Biochemist: The target is a STAS/SEC14 domain-containing protein from Paraglaciecola: MIFTQHHRLDLTNKVVIVEAVGHVEHVDNMEIVLKKAINLAHVHNLKGILLDLSEVELSYDNVRLMDILLRMRDEDWLGLLRVARLLPKVDLGHTHALIADISQKFSLPIRNFESKSKAIAWLLYNYER

The starting antibody Fv, numbered sequentially along each chain, is: VH: EVQLVQSGAEVKKPGESLKISCKGSGYDFTEYTIGWVRQMPGKGLEWMGDIDPEYGYSYYSEKFKVQVTISADKSISTAYLQWSSLKASDTAMYYCARGLGRSSYIFDYWGQGTLVTVSS VL: DIVMTQTPLSLSVTPGQPASISCRSSQSLQFGVRRNLLHWYLQKPGQSPQLLIYEASKRAEGVPDRFSGSGSGTDFTLKISRVEAEDVGVYYCMQSFVGERTFGQGTKVEIK

The predicted pose of the binder on its target:
């Protein structure tokens, strides 16, 4: 399955929406996708990022994932942004749970959701700054 | 003073194993990544991989992923690059380099290089 | 992979004259408002590479101010305002936008 992605702006909700489909074997592809979303959010002064990964399958090395999350924290990529990750209903790979665990330990504002409406609600929660 | 000192030049035959070293001093070895860069004779620079010495996790270029092993022994502030079976095409200069902080892929200090010659 | 293309590949300069090297990437290296994850290294004859410029425009410690970097996105330039004999060597750009770091082919700078 070829990995494809599309970034769009939801100016009503003040979020960047990333719609992705396919199989990701190289963490660099997700890093590119995330960095583009972060750039768009900052340039347009938006509040958050919704990564719609509901049609995405991850199979890359968890060590490289750890490296990305460390750099995100140490270089403060997000600033005030939040990242909501919308997951597939069935995920047996454990990668998404690992991301949640590391994000909590690093105090990164990254959360997994099974519901798009709950994800957007969390991105918009009353932090107007 | 930050220094990276590499092991000496090696002359090997195809099929032999090899492990070269990179010893860091003058800084806290566990707070910085160590990367390995290959330069084939008369050619440019190629990133091979990195290691986080605190946790021992190695991270490889897709080109080199199955060709080499990167490791470290933090108790002696040393990183390693090793081959289980050398090829003539492995003839090159190999540099270790320190990342600019744990969170950066920028190489601020470099070792002197280890020349590896593999000939049949 | 992000492909890095340097021009020219070779440059002969009269001492005291300026030199300019271009580096182009196959995709944008801009991250955030001011950060471009493009770096410049110099490898003098018989020596290890050394960091000159990081994040497009920041000089590394100890690098003379005759070296300057500029550019953003996909197009970057390293300038030497007055080339000295000690500046001879091969100049490489490198992207660190993703974990698979890639270098340009190198630009050899020589004195006429």
């Amino acid at each position: 399955m070829i990995f494809t992605q599309h970034h769009r702006l939801d100016l009503t909700n003040k979020v960047v929406i990333v719609e992705a489909v396919g199989h990701v074997e190289h963490v660099d592809n997700m890093e590119i996708v995330l960095k583009k979303a972060i750039n768009l959010a900052h340039v347009h002064n938006l509040k958050g990022i919704l990564l719609d990964l509901s049609e995405v399958e991850l199979s890359y090395d968890n060590v490289r994932l750890m490296d990305i999350l460390l750099r995100m924290r140490d270089e403060d990529w997000l600033g005030l942004l939040r990242v909501a990750r919308l997951l597939p209903k069935v995920d047996l790979g454990h990668t998404h749970a690992l991301i949640a665990d590391i994000s909590q330990k690093f105090s990164l504002p990254i959360r997994n959701f099974e519901s798009k409406s709950k994800a957007i609600a969390w991105l918009l929660y009353n932090y107007e700054r | 003073e930050v220094q990276l000192v590499q092991s000496g030049a090696e002359v090997k035959k195809p099929g032999e194993s090899l492990k070269i070293s990179c010893k860091g001093s003058g800084y806290d070895f566990t707070e910085y990544t160590i990367g390995w860069v290959r330069q084939m004779p008369g050619k440019g620079l190629e990133w091979m991989g990195d290691i986080d010495p605190e946790y021992g996790y190695s991270y490889y270029s897709e080109k080199f992923k199955v060709q080499v092993t990167i490791s470290a022994d933090k108790s002696i502030s040393t990183a390693y690059l090793q081959w289980s079976s050398l090829k003539a095409s492995d003839t090159a200069m190999y540099y270790c380099a320190r990342g600019l902080g744990r969170s950066s892929y920028i190489f601020d200090y470099w070792g002197q290089g280890t020349l590896v010659t593999v000939s049949s | 992979d992000i492909v890095m293309t340097q021009t020219p590949l070779s440059l002969s300069v009269t001492p005291g004259q300026p030199a300019s090297i271009s580096c182009r990437s196959s995709q944008s290296l801009q991250f955030g408002v001011r950060r471009n994850l493009l770096h410049w290294y110099l490898q003098k004859p018989g020596q290890s590479p050394q960091l000159l410029i990081y994040e497009a425009s920041k000089r590394a410690e100890g690098v003379p101010d005759r070296f300057s970097g500029s550019g953003s996105g996909t197009d970057f330039t390293l300038k030497i305002s007055r080339v000295e004999a000690e500046d001879v060597g091969v100049y490489y750009c490198m992207q660190s936008f993703v974990g698979e770091r890639t270098f340009g082919q190198g630009t050899k700078v020589e004195i006429k």

Structural biologist: Every structure and binding effect we discuss comes from computation rather than measurement.

Biochemist: The first round is L:F31L + L:G99N, in the light chain. What happens?

Structural biologist: L:F31 in CDR-L1 rests against target residues K35, I38 and W77, while L:G99 in CDR-L3 makes a backbone hydrogen bond to the target's D28. The variant is predicted to bind far worse, so the start remains our template. No reliable pose emerges, and neither mutation can be blamed individually.

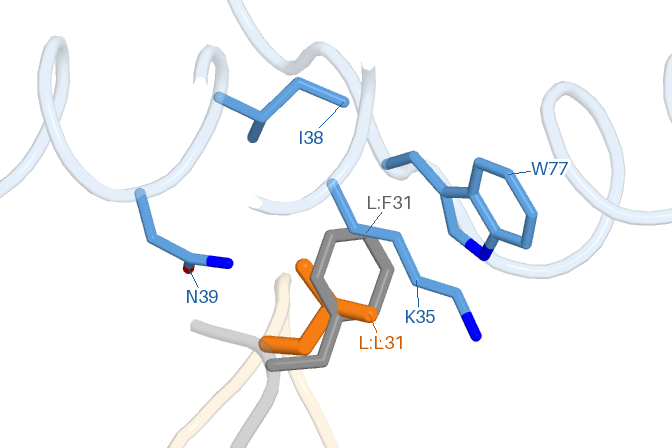
L:F31L is shown with the old side chain in gray, the new one in orange, and target residues K35, I38, N39 and W77 in blue. Each close-up shows one of several predicted models, with close polar atoms joined by dashes; a bond that most other predictions lack is treated as absent in the text.

Biochemist: What about L:V98K + L:G99R?

Structural biologist: L:V98 lies against the target's D28 and I32, beside the backbone bond from L:G99 to D28. This pair underperforms badly in silico. The complex cannot be modelled with confidence, though two long, positive side chains together may be hard to accommodate, even near an aspartate.

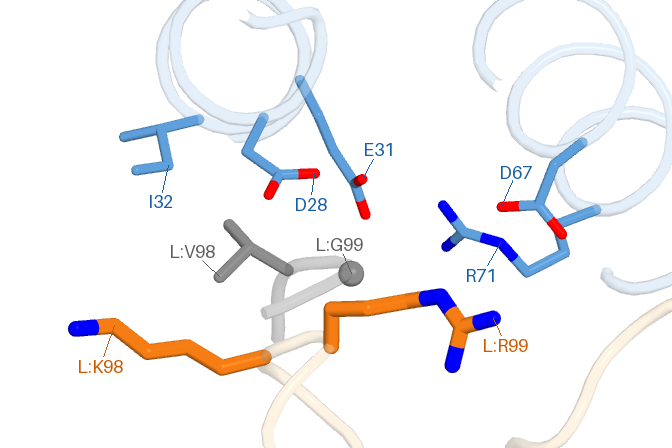
L:V98K + L:G99R appears with target residues D28, E31, I32, D67 and R71.

Biochemist: And H:R102Y + L:S96R, which brings in the heavy chain?

Structural biologist: H:R102 in CDR-H3 has no consistent target contact, and L:S96 in CDR-L3 only grazes the target's K35. Predicted binding is far worse than the template's. There is no trustworthy pose, and those sparse original contacts don't explain the drop.

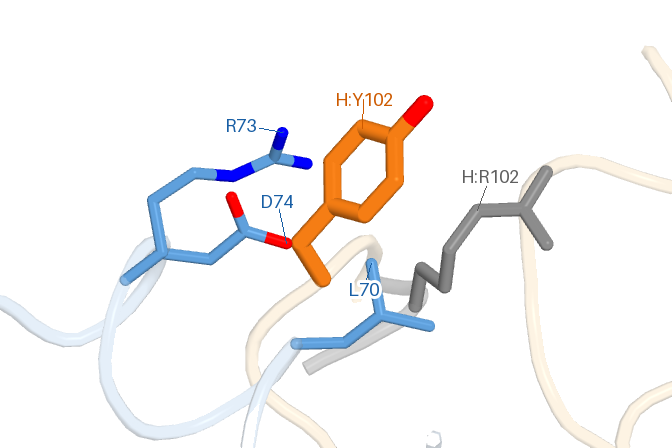
H:R102Y is shown with target residues L70, R73 and D74.

Biochemist: How does H:Y105R fare?

Structural biologist: This CDR-H3 tyrosine lies against the target's D67 and R71, hydrogen bonding to both. The variant outperforms the template in silico and replaces it. Arginine forms a salt bridge with D67 and still leans on R71, while H:Y59 gains contact with the target's V63. Pairing with the aspartate probably outweighs the repulsion from R71.

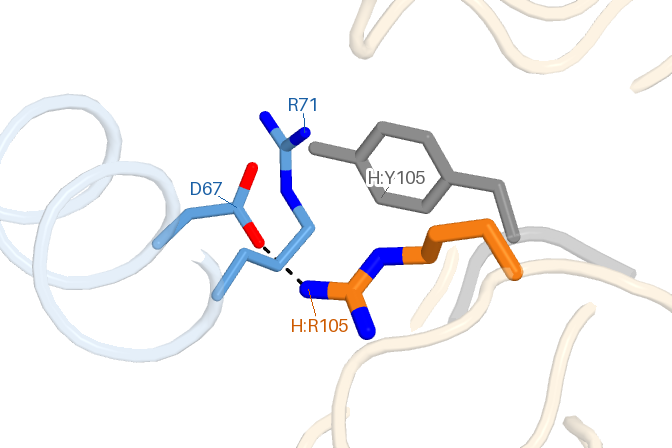
H:Y105R sits beside target residues D67 and R71.

Biochemist: On that template, what does L:G32T + L:V98H do?

Structural biologist: L:G32 in CDR-L1 has a backbone hydrogen bond to the target's N39, and L:V98 touches its D28, E31 and I32. The pair is predicted to bind much worse. No dependable pose results. Either larger side chain might crowd the target's helix, but that is conjecture.

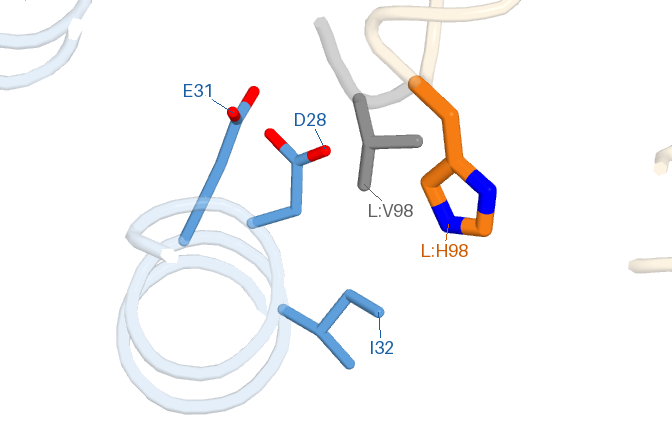
L:V98H is drawn with target residues D28, E31 and I32.

Biochemist: What comes of H:T33N?

Structural biologist: H:T33, in CDR-H1, makes no lasting contact with the target. Predicted binding is about the same, and the template stays. Asparagine finds no steady partner either, which fits that result.

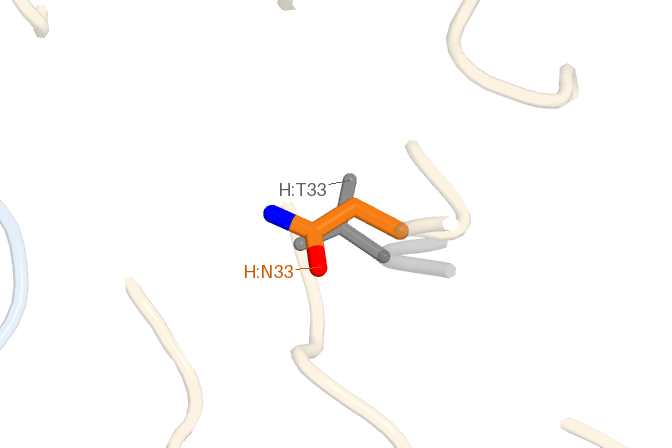
H:T33N is shown with no target residue close enough to draw.

Biochemist: And H:T33N + L:G99T?

Structural biologist: Of the two original residues, only L:G99 engages the target, through its backbone bond to D28. This combination is predicted to bind better, and both mutations enter the template. L:T99 rests on the target's R64 and hydrogen bonds to D67 and R71, although H:E62 loses its salt bridge to R64. Since H:T33N alone was neutral and still has no steady contact, the threonine probably supplies the gain.

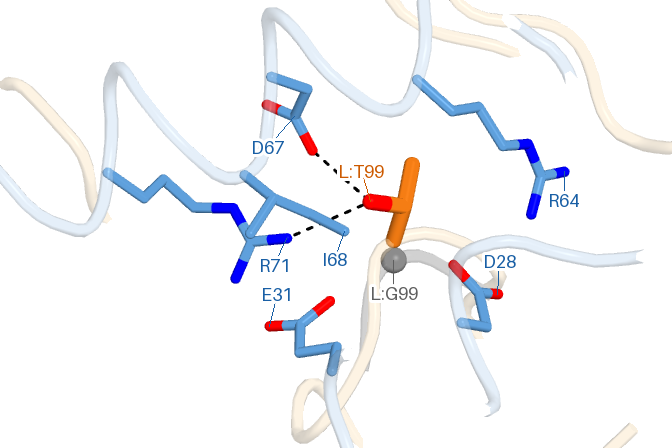
L:G99T appears among target residues D28, E31, R64, D67, I68 and R71.

Biochemist: What does the round with L:F31Y show?

Structural biologist: The phenylalanine still nestles against the target's K35, I38 and W77. With tyrosine, the design underperforms severely in silico and has no reliable pose. Only a hydroxyl is added, so I infer that this largely nonpolar patch lacks either room or a hydrogen-bonding partner for it.

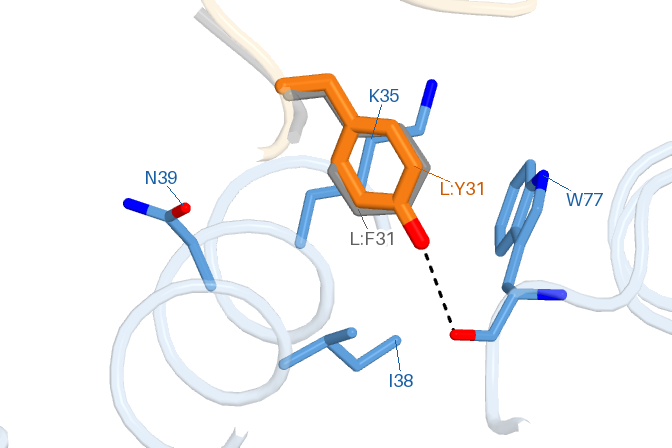
L:F31Y is shown near target residues K35, I38, N39 and W77.

Biochemist: How about L:T99D?

Structural biologist: The threonine touches the target's R64 and hydrogen bonds to D67 and R71. The aspartate variant is predicted to bind far worse. It makes a salt bridge to R64 and a backbone bond to D28, but puts negative charge near both D28 and D67. That repulsion likely dominates, though contacts also shift elsewhere, with H:Y55 leaving the target's L70.

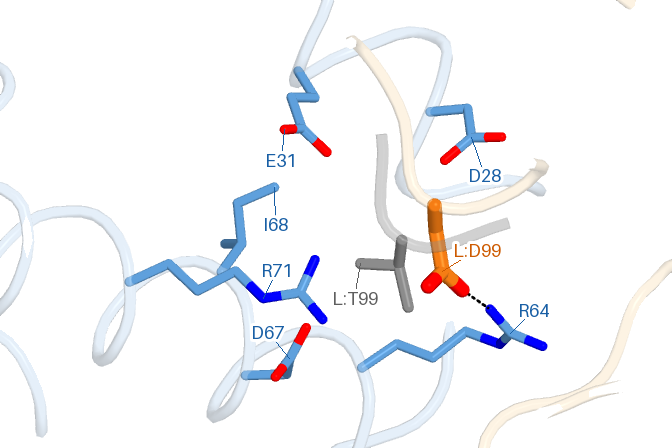
L:T99D is drawn with target residues including D28, R64, D67 and R71.

Biochemist: And L:T99V?

Structural biologist: This replaces the same threonine, with its hold on the target's R64, D67 and R71. Valine underperforms in silico, though less drastically than aspartate. It keeps the R64 packing and makes a backbone bond to D28, but the hydrogen bonds to D67 and R71 disappear. Since valine has a methyl where threonine has a hydroxyl, those bonds seem to matter for a side chain this small.

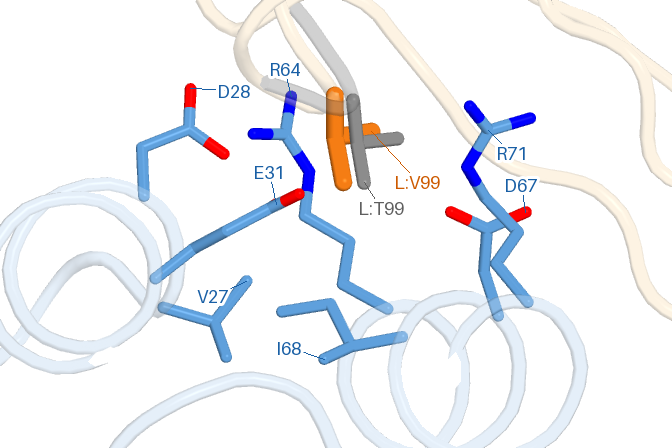
L:T99V appears with target residues including V27, D28, R64, D67 and R71.

Biochemist: What happens with H:Y57L + L:L37D?

Structural biologist: H:Y57 in CDR-H2 leans on the target's M66, and L:L37 in CDR-L1 just brushes its K35. The variant roughly ties in silico, so the template is unchanged. Leucine keeps the M66 contact, aspartate remains at the fringe of K35, and L:R35 gains a salt bridge to the target's E75. Another hydrophobic side chain apparently suffices against that methionine.

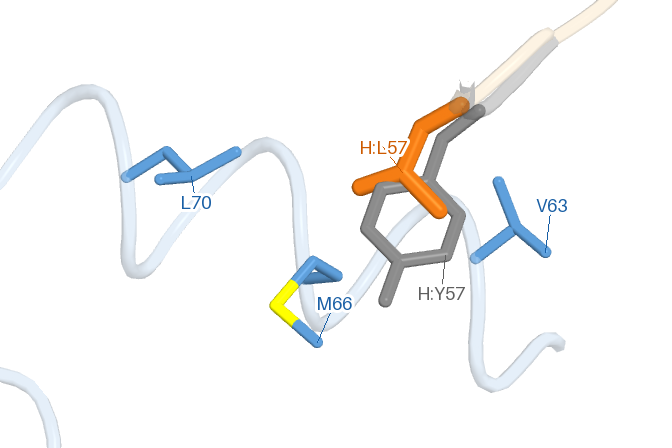
H:Y57L is shown beside target residues V63, M66 and L70.

Biochemist: What about H:R102Q + H:R105A?

Structural biologist: In this template, H:R102 forms a salt bridge with the target's D74, while H:R105 pairs with D67 and lies along R71. Binding is predicted to be far worse. Glutamine only skims D74 and E75, and alanine has no stable contact. Losing the salt bridges is the likely cause, though their shares can't be separated.

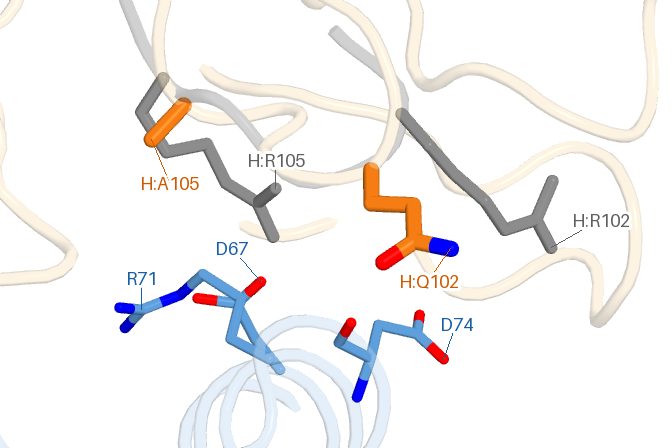
H:R102Q + H:R105A is drawn with target residues D67, R71 and D74.

Biochemist: And H:S103R + L:T99Y?

Structural biologist: H:S103 in CDR-H3 touches the target's E75, and L:T99 engages its R64, D67 and R71. The pair outperforms in silico and becomes the template. H:R103 forms a salt bridge with D74, lies against L70 and makes a backbone bond to R71, despite the target's positive R73 nearby. L:Y99 spreads across the target's V27, R64 and D67, with backbone bonds to D28 and E31, and H:E62 regains its bridge to R64. The ring's broader packing may compensate for threonine's lost hydrogen bonds, but either mutation could drive the gain.

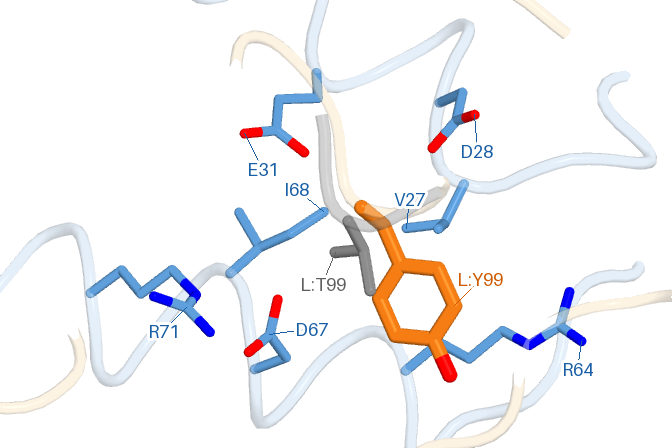
L:T99Y appears among target residues including V27, D28, E31, R64 and D67.

Biochemist: How does H:R105N + L:F31Q do?

Structural biologist: H:R105 now forms salt bridges with the target's E31 and D67 and rests on R71, while L:F31 covers its K35, I38 and W77. The variant underperforms by a wide margin in silico. Asparagine loses the bridges and scarcely reaches R71. Glutamine hydrogen bonds to K35 and still touches W77, but gives up I38. Lost charge pairing and reduced hydrophobic contact may both contribute.

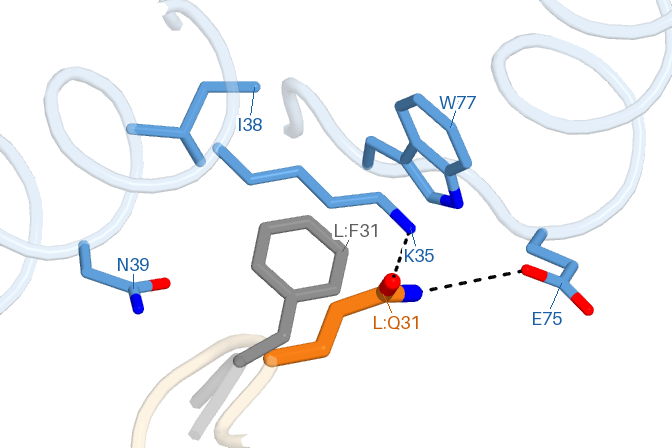
L:F31Q is shown with target residues K35, I38, N39, E75 and W77.

Biochemist: Which design is best overall?

Structural biologist: The one carrying H:T33N + H:S103R + H:Y105R + L:G99Y, which has a confidently modelled interface and is predicted to bind far better than the start: VH: EVQLVQSGAEVKKPGESLKISCKGSGYDFTEYNIGWVRQMPGKGLEWMGDIDPEYGYSYYSEKFKVQVTISADKSISTAYLQWSSLKASDTAMYYCARGLGRRSRIFDYWGQGTLVTVSS VL: DIVMTQTPLSLSVTPGQPASISCRSSQSLQFGVRRNLLHWYLQKPGQSPQLLIYEASKRAEGVPDRFSGSGSGTDFTLKISRVEAEDVGVYYCMQSFVYERTFGQGTKVEIK

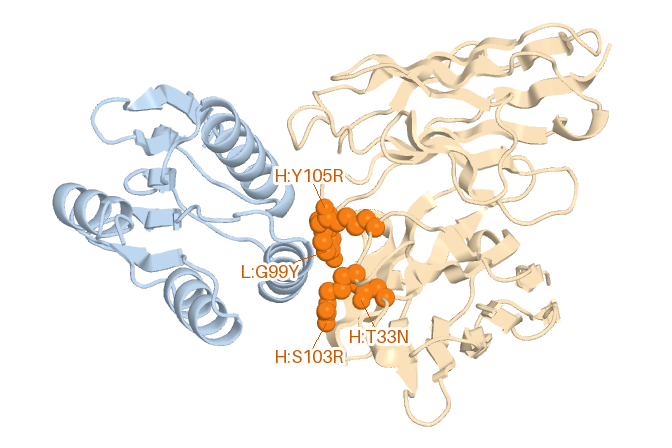
The whole final complex shows the target in pale blue, the binder in pale orange, and side chains that differ from the start as orange spheres.

Biochemist: So what does this target want from a binder?

Structural biologist: On this mostly helical surface, the predictions favor CDR-H3 arginines that reach the target's acidic residues. H:R105, pairing with E31 and D67, has the clearest support. H:R102 and H:R103 pair with D74, but change only alongside other mutations.

They also favor phenylalanine at L:31, against the target's K35, I38 and W77. At L:99, amid mixed charges, they prefer an uncharged side chain that hydrogen bonds or packs broadly: threonine, or tyrosine in company with H:R103. Around these, CDR-H2 tyrosines cover the target's V63, M66 and L70, with leucine apparently tolerated at H:57, while L:F97 and L:V98 cover its I32.

The predictions argue against tyrosine at L:31, aspartate or valine at L:99, and removing the arginines at H:102 and H:105 together. Leucine or glutamine at L:31 and lysine or histidine at L:98 also look risky, though that evidence comes only from paired mutations.